The target is the core-binding (CB) domain-containing protein from Rhizobiaceae.

Target sequence: MTLGELADRYRLELQDESVGVRKSWEEMFRYTFRHYSAETELNSFDLDALSDRMLSADMNPRIVEGYTKRWLDLLEWARST

Starting nanobody binder, numbered sequentially along its chain: QVQLVESGGGLVQAGGSLRLSCAASGFTSSYVTMGWYRQAPGKQRELVAAILRGVPAKYGDSVKGRFTISRGNAKNTVYLQMNSLSVEDTAVYYCAWGISILVIPTYEEEYDYWGQGTQVTVSS

This is the structural model for those sequences.
Amino acid sequence: MTLGELADRYRLELQDESVGVRKSWEEMFRYTFRHYSAETELNSFDLDALSDRMLSADMNPRIVEGYTKRWLDLLEWARST
Amino acid sequence: QVQLVESGGGLVQAGGSLRLSCAASGFTSSYVTMGWYRQAPGKQRELVAAILRGVPAKYGDSVKGRFTISRGNAKNTVYLQMNSLSVEDTAVYYCAWGISILVIPTYEEEYDYWGQGTQVTVSS
Repeated sequence: MTLGELADRYRLELQDESVGVRKSWEEMFRYTFRHYSAETELNSFDLDALSDRMLSADMNPRIVEGYTKRWLDLLEWARST
Repeated sequence: QVQLVESGGGLVQAGGSLRLSCAASGFTSSYVTMGWYRQAPGKQRELVAAILRGVPAKYGDSVKGRFTISRGNAKNTVYLQMNSLSVEDTAVYYCAWGISILVIPTYEEEYDYWGQGTQVTVSS
């Protein structure tokens, strides 16, 4: 499974969420796919490398926390389904 | 859901030592704060120790110098080494897990997942 395929599957889970919730997830996906190909295999994805990139770019720490948490939740969702 | 499993609790004599372990299931990150809280009967839950990549470990005042928190080689495991135990250390010890960047949170509301707790009893 690629990151792009995982994101598409999770968008279906988000269909009934508020516009704000859906927008927050899309912002994380947009940031991630600026730096990682959508064809990246899930098992080769390094979340710590993404978080390190965000900190090196001086992103707001609360945004970094939010994106890191959403990715952890998504990876756990993928493992359990 | 991340699940936290504590181990290593039990009965120990005053002056003795005990080592607690906590393992988080599923995916994790170096930017997860993991730590230990405890609650003695009739008291509020209090921070014992917490660890986060890139910052010094944090300890409660009553355990500083006696307890040591460490992270295992895997990012999902932490240990609490408890030395020079006294009756005042008797409590249920809870593992806690939360996302934090650059600052170890001190308020329990900032931790997202909690273990079931493990009893530590120090006899005189």

All structures and binding effects described here are computed predictions, not measurements.

## Mutant 1: I101R

The I101R form is predicted to perform worse against the target than the starting design, which remains the template, the best design so far. Ile101, in the binder's CDR3 loop, rests against the target's Leu55, Pro61, Val64 and Glu65, with a backbone hydrogen bond to Glu65. Arginine yields no reliable bound arrangement. Although Glu65 offers an opposite charge, this largely nonpolar patch probably suits a long, charged side chain poorly.

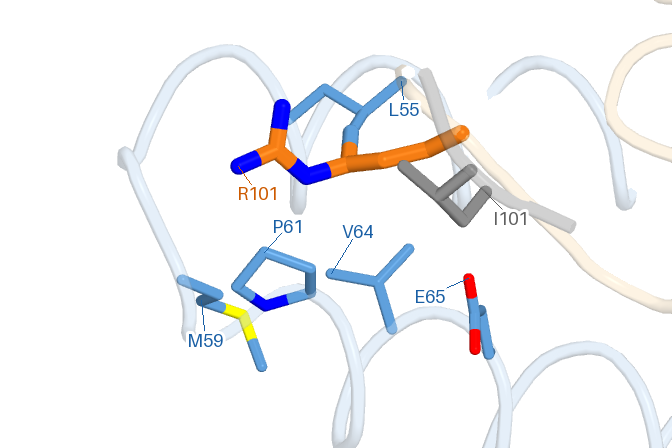
I101R is shown with the old side chain gray, the new one orange, and target residues Leu55, Met59, Pro61, Val64 and Glu65 blue. Here and below, any dashes link polar atoms that lie close in one sampled model; the text goes by what most predictions agree on, which may be fewer bonds.

## Mutant 2: Y31A

With Y31A, predicted binding moves downward. Tyr31, in the binder's CDR1, lies against the target's Ser51, Asp52 and Leu55 and hydrogen-bonds to Asp52. The alanine mutant cannot be placed with confidence, plausibly because a methyl group replaces neither the ring's broad surface nor its hydroxyl.

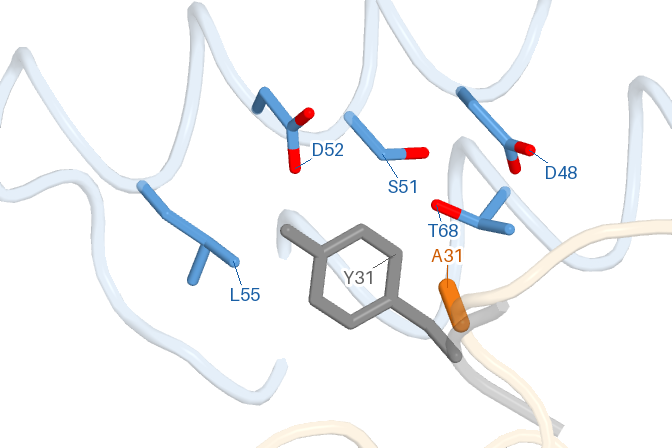
Y31A is shown with target residues Asp48, Ser51, Asp52, Leu55 and Thr68.

## Mutant 3: I99D

If the binder acquires I99D, the complex is expected to be less stable. Ile99 in CDR3 sits against the target's Glu65, Lys69 and Leu72; even charged residues offer nonpolar carbon atoms for packing. With aspartate, the binding geometry becomes uncertain. It likely sacrifices that packing while bringing a negative charge near Glu65.

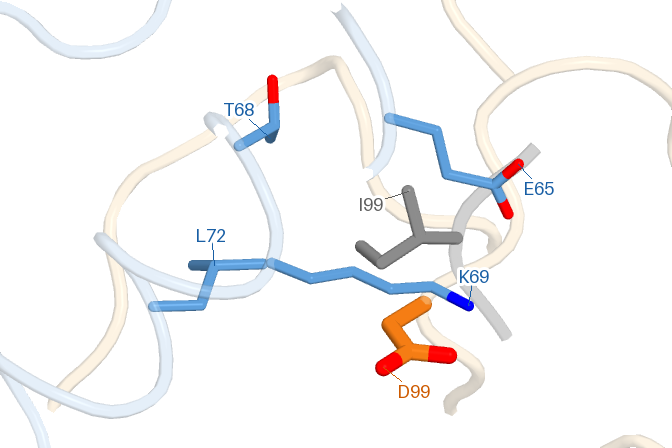
I99D is shown with target residues Glu65, Thr68, Lys69 and Leu72.

## Mutant 4: L102Y

The L102Y form performs far better than the template in the predictions and takes its place. Leu102 in CDR3 has no consistent contact with the target, and tyrosine only grazes the target's Leu55. So faint a contact does not explain so large a gain.

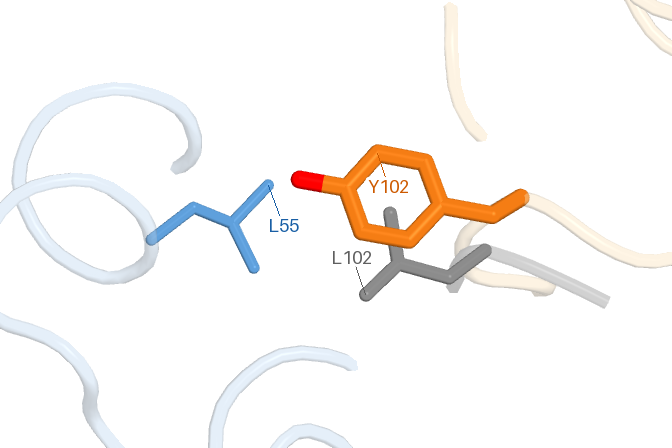
L102Y is shown with target residue Leu55.

## Mutant 5: Y31D

Y31D sends predicted binding sharply downward. In the template, the binder's Tyr31 leans on the target's Ser51 and Leu55 and hydrogen-bonds to Asp52, whereas aspartate gives no convincing complex. Besides removing the ring, the edit probably introduces repulsion from the target's Asp48 and Asp52.

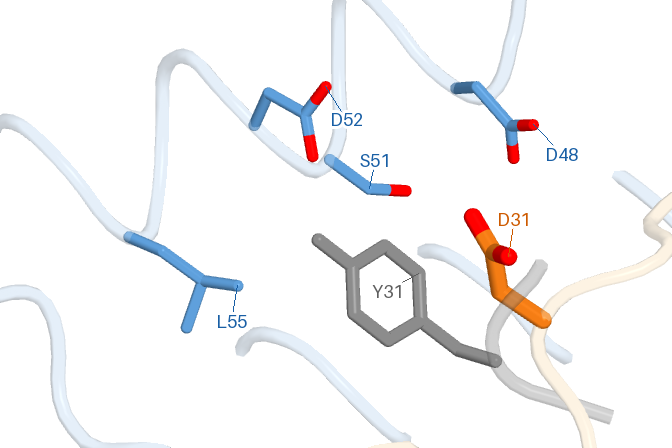
Y31D is laid onto the template's pose beside target residues Asp48, Ser51, Asp52 and Leu55.

## Mutant 6: I101L

With I101L, the complex is expected to be about as stable as before, so the template keeps Ile101. Leucine still meets the target's Leu55, Pro61 and Glu65 and adds Val64, but loses the backbone hydrogen bond to Glu65. Elsewhere, the binder's Val2 and Gly26 gain backbone hydrogen bonds to the target's Asp73 and Glu76, respectively. The patch seems to accept either of these similarly sized hydrophobic side chains.

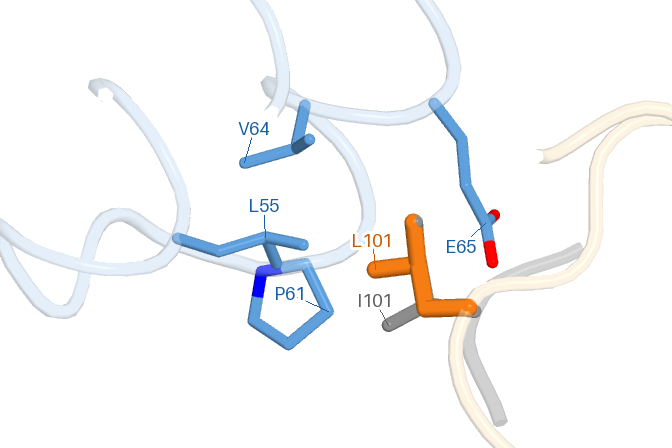
I101L is shown with target residues Leu55, Pro61, Val64 and Glu65.

## Mutant 7: S30Y

The S30Y form is predicted to bind worse than the template. Ser30 in CDR1 holds the target's Asp48 through backbone and side-chain hydrogen bonds. Tyrosine keeps the backbone bond, but its side chain merely rests on Asp48. That packing apparently fails to repay the lost polar contact, even though the binder's Ile99 picks up the target's Leu72.

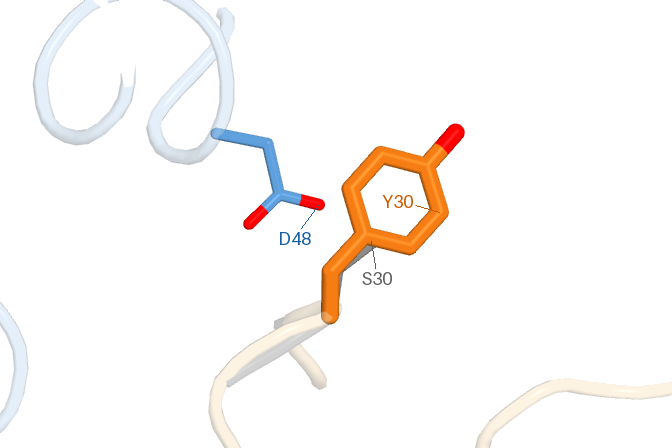
S30Y is shown with target residue Asp48.

## Mutant 8: Y31L

For Y31L, modelled binding falls steeply. Leucine retains the tyrosine's contact with the target's Ser51 and reaches Thr68, but gives up Leu55 and the hydrogen bond to Asp52. Hydrophobic character alone therefore seems insufficient at binder position 31.

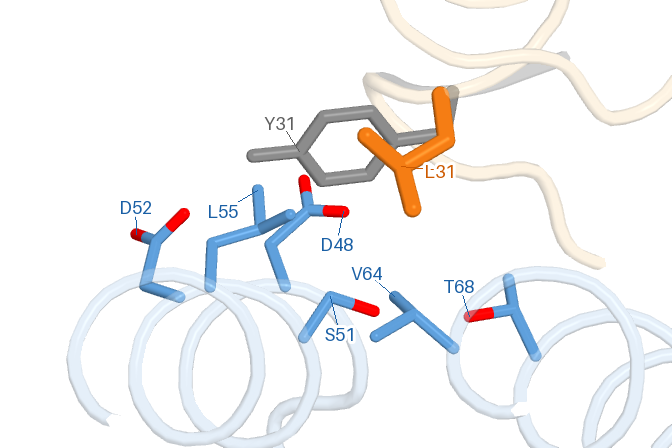
Y31L is shown with target residues Asp48, Ser51, Asp52, Leu55, Val64 and Thr68.

## Mutant 9: F27R

Once the binder acquires F27R, the predicted complex is more stable, and this edit joins L102Y in the template. Phe27 in CDR1 lies against the target's Leu75. Arginine preserves that contact and adds hydrogen bonds to the backbone of the target's Leu42 and Phe45, while the binder's Val2 gains a backbone hydrogen bond to the target's Asp73. Arginine probably suits this site because its carbon chain can pack while its tip donates hydrogen bonds to backbone carbonyls.

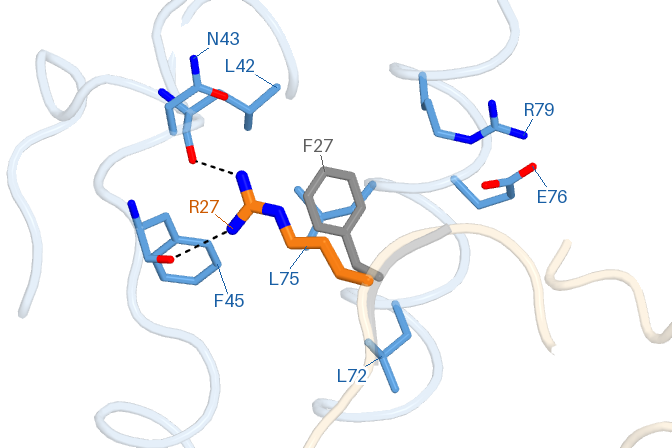
F27R is shown with target residues including Leu42, Phe45, Leu75 and Arg79.

## Mutant 10: I99E

The I99E form performs far worse than the template in the predictions. The binder's Ile99 now nestles against the target's Glu65, Thr68 and Lys69, and glutamate leaves no dependable binding arrangement. As with aspartate, the target's nearby Lys69 does not rescue an acidic residue, suggesting that this position needs nonpolar packing.

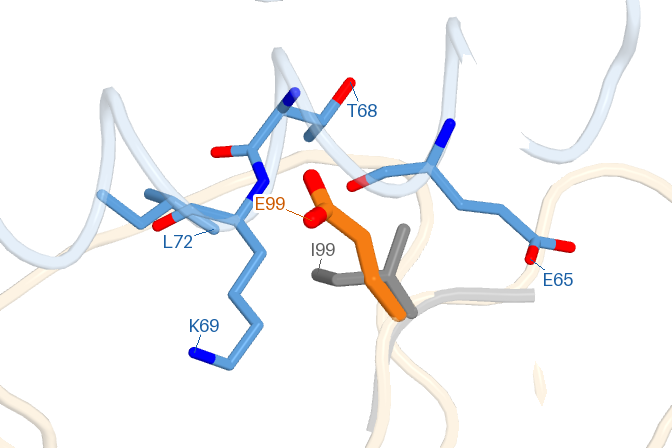
I99E is laid onto the template's pose beside target residues Glu65, Thr68, Lys69 and Leu72.

## Mutant 11: Y113F

With Y113F, predicted binding drops sharply. Tyr113 in CDR3 both packs against and hydrogen-bonds to the target's Lys69 and Asp73. Phenylalanine lacks only the hydroxyl, yet keeps no lasting target contact, which suggests that the hydroxyl anchors the ring. The binder's Val2 also loses its backbone hydrogen bond to Asp73, and a new salt bridge from the binder's Asp112 to Lys69 does not compensate.

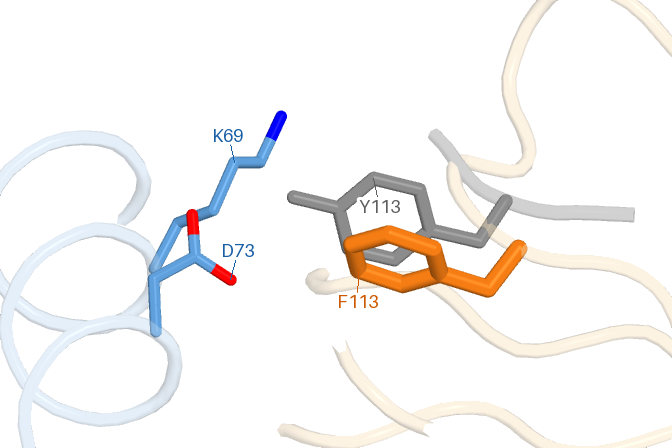
Y113F is shown with target residues Lys69 and Asp73.

## Mutant 12: I101N

If the binder carries I101N, the complex is expected to be far less stable. Like isoleucine, asparagine touches the target's Leu55 and Glu65, and it even adds a hydrogen bond to Glu65, so the contacts alone do not explain the loss. A likely cost is stripping water from a polar amide to set it against a mostly hydrophobic surface. This fits the tolerance for leucine and the poor result with arginine.

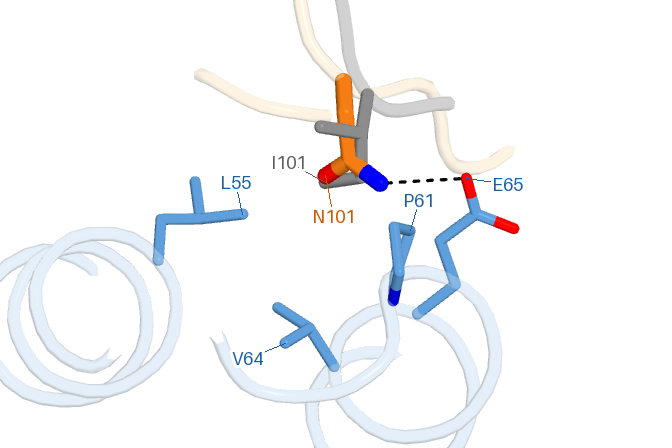
I101N is shown with target residues Leu55, Pro61, Val64 and Glu65.

## Mutant 13: R27E

The R27E form is predicted to bind far worse than the template. The binder's Arg27 contacts the target's Leu75 and hydrogen-bonds to the backbone of Leu42 and Phe45; with glutamate, no well-defined complex emerges. A carboxylate cannot donate those bonds and may be repelled by the target's Asp73 and Glu76. Repulsion would also explain why neutral phenylalanine is tolerated here.

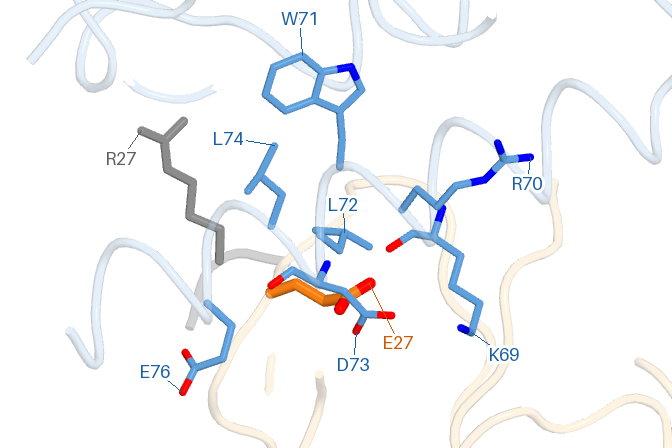
R27E is laid onto the template's pose beside target residues including Lys69, Leu72, Asp73 and Glu76.

## Mutant 14: S30K

S30K moves predicted binding upward and is carried into the template. Like tyrosine at this position, lysine keeps the backbone hydrogen bond to the target's Asp48 and trades serine's side-chain bond for packing. It also forms a salt bridge with the target's Asp52, which probably makes the difference on this acidic stretch of helix.

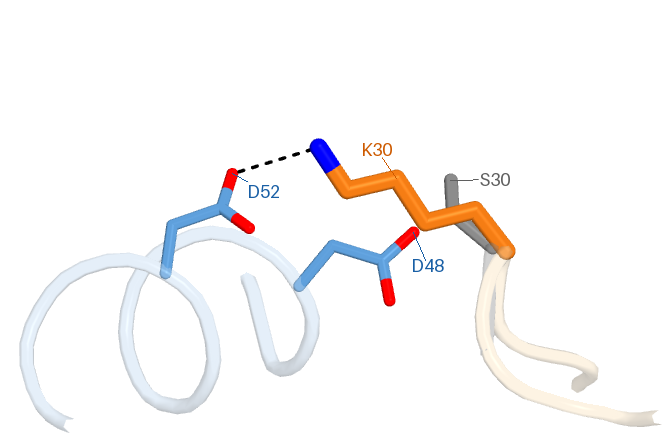
S30K is shown with target residues Asp48 and Asp52.

## Mutant 15: Y31M

With Y31M, the modelled complex is less stable. Methionine touches the target's Ser51, Val64 and Thr68 but lacks tyrosine's Leu55 contact and Asp52 hydrogen bond. The binder's Ile101 gains contact with the target's Pro61 and Val64, while the binder's Val2 loses its hold on the target's Leu72 and Asp73. A flexible nonpolar chain seems unable to replace a ring with a polar tip.

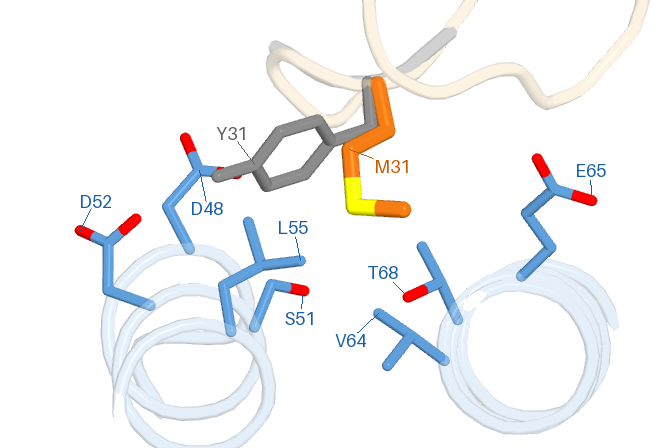
Y31M is shown with target residues including Ser51, Asp52, Leu55, Val64 and Thr68.

## Mutant 16: S29N

The S29N form is predicted to perform on a par with the template and is not carried forward. Ser29 in CDR1 hydrogen-bonds to the target's Asp48. Asparagine does too, adding bonds to the target's Ser51 and Leu47 backbone and packing against Thr68 and Leu72. The binder's Lys30 also settles against the target's Asp52, and the binder's Arg53 gains a salt bridge with Asp48. These additions bring no clear benefit, perhaps because burying polar groups costs about as much as the contacts return.

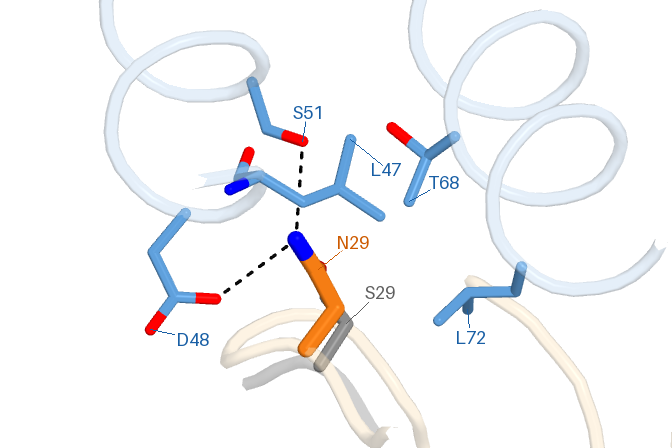
S29N is shown with target residues Leu47, Asp48, Ser51, Thr68 and Leu72.

## What the predictions favor

The best design combines L102Y, F27R and S30K. It ranks far above the start in predicted binding, and its interface is modelled with confidence.

Final sequence: QVQLVESGGGLVQAGGSLRLSCAASGRTSKYVTMGWYRQAPGKQRELVAAILRGVPAKYGDSVKGRFTISRGNAKNTVYLQMNSLSVEDTAVYYCAWGISIYVIPTYEEEYDYWGQGTQVTVSS

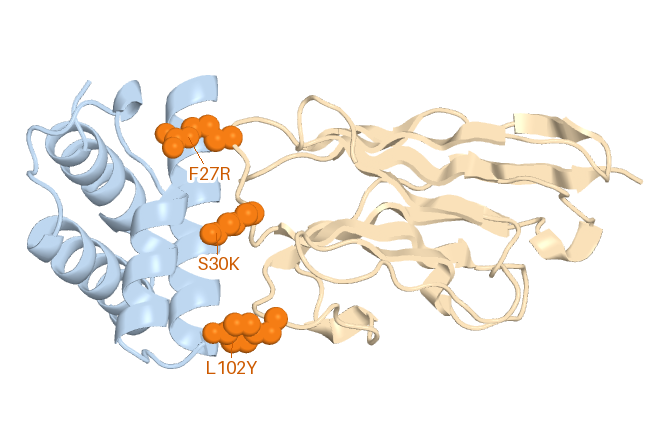
The whole final complex is shown with the target pale blue, the binder pale orange and the side chains changed by F27R, S30K and L102Y as orange spheres.

In the binder's CDR1, the predictions favor arginine at 27 to reach the target's backbone at Leu42 and Phe45, serine or asparagine at 29 to hydrogen-bond to the target's Asp48, and lysine at 30 to pair with its Asp52. At 31, tyrosine outranks every replacement tried, probably because it combines packing against the target's Leu55 with a hydrogen bond to Asp52.

In CDR3, they favor isoleucine at 99 and isoleucine or leucine at 101, for nonpolar packing against the target's helices. Tyrosine is preferred at 113, where it hydrogen-bonds to the target's Lys69 and Asp73, and at 102, for reasons the contacts leave unclear.

The predictions argue against acidic residues at binder positions 27, 31 and 99, polar or charged ones at 101, and tyrosine at 30, and against giving up the tyrosine at either 31 or 113.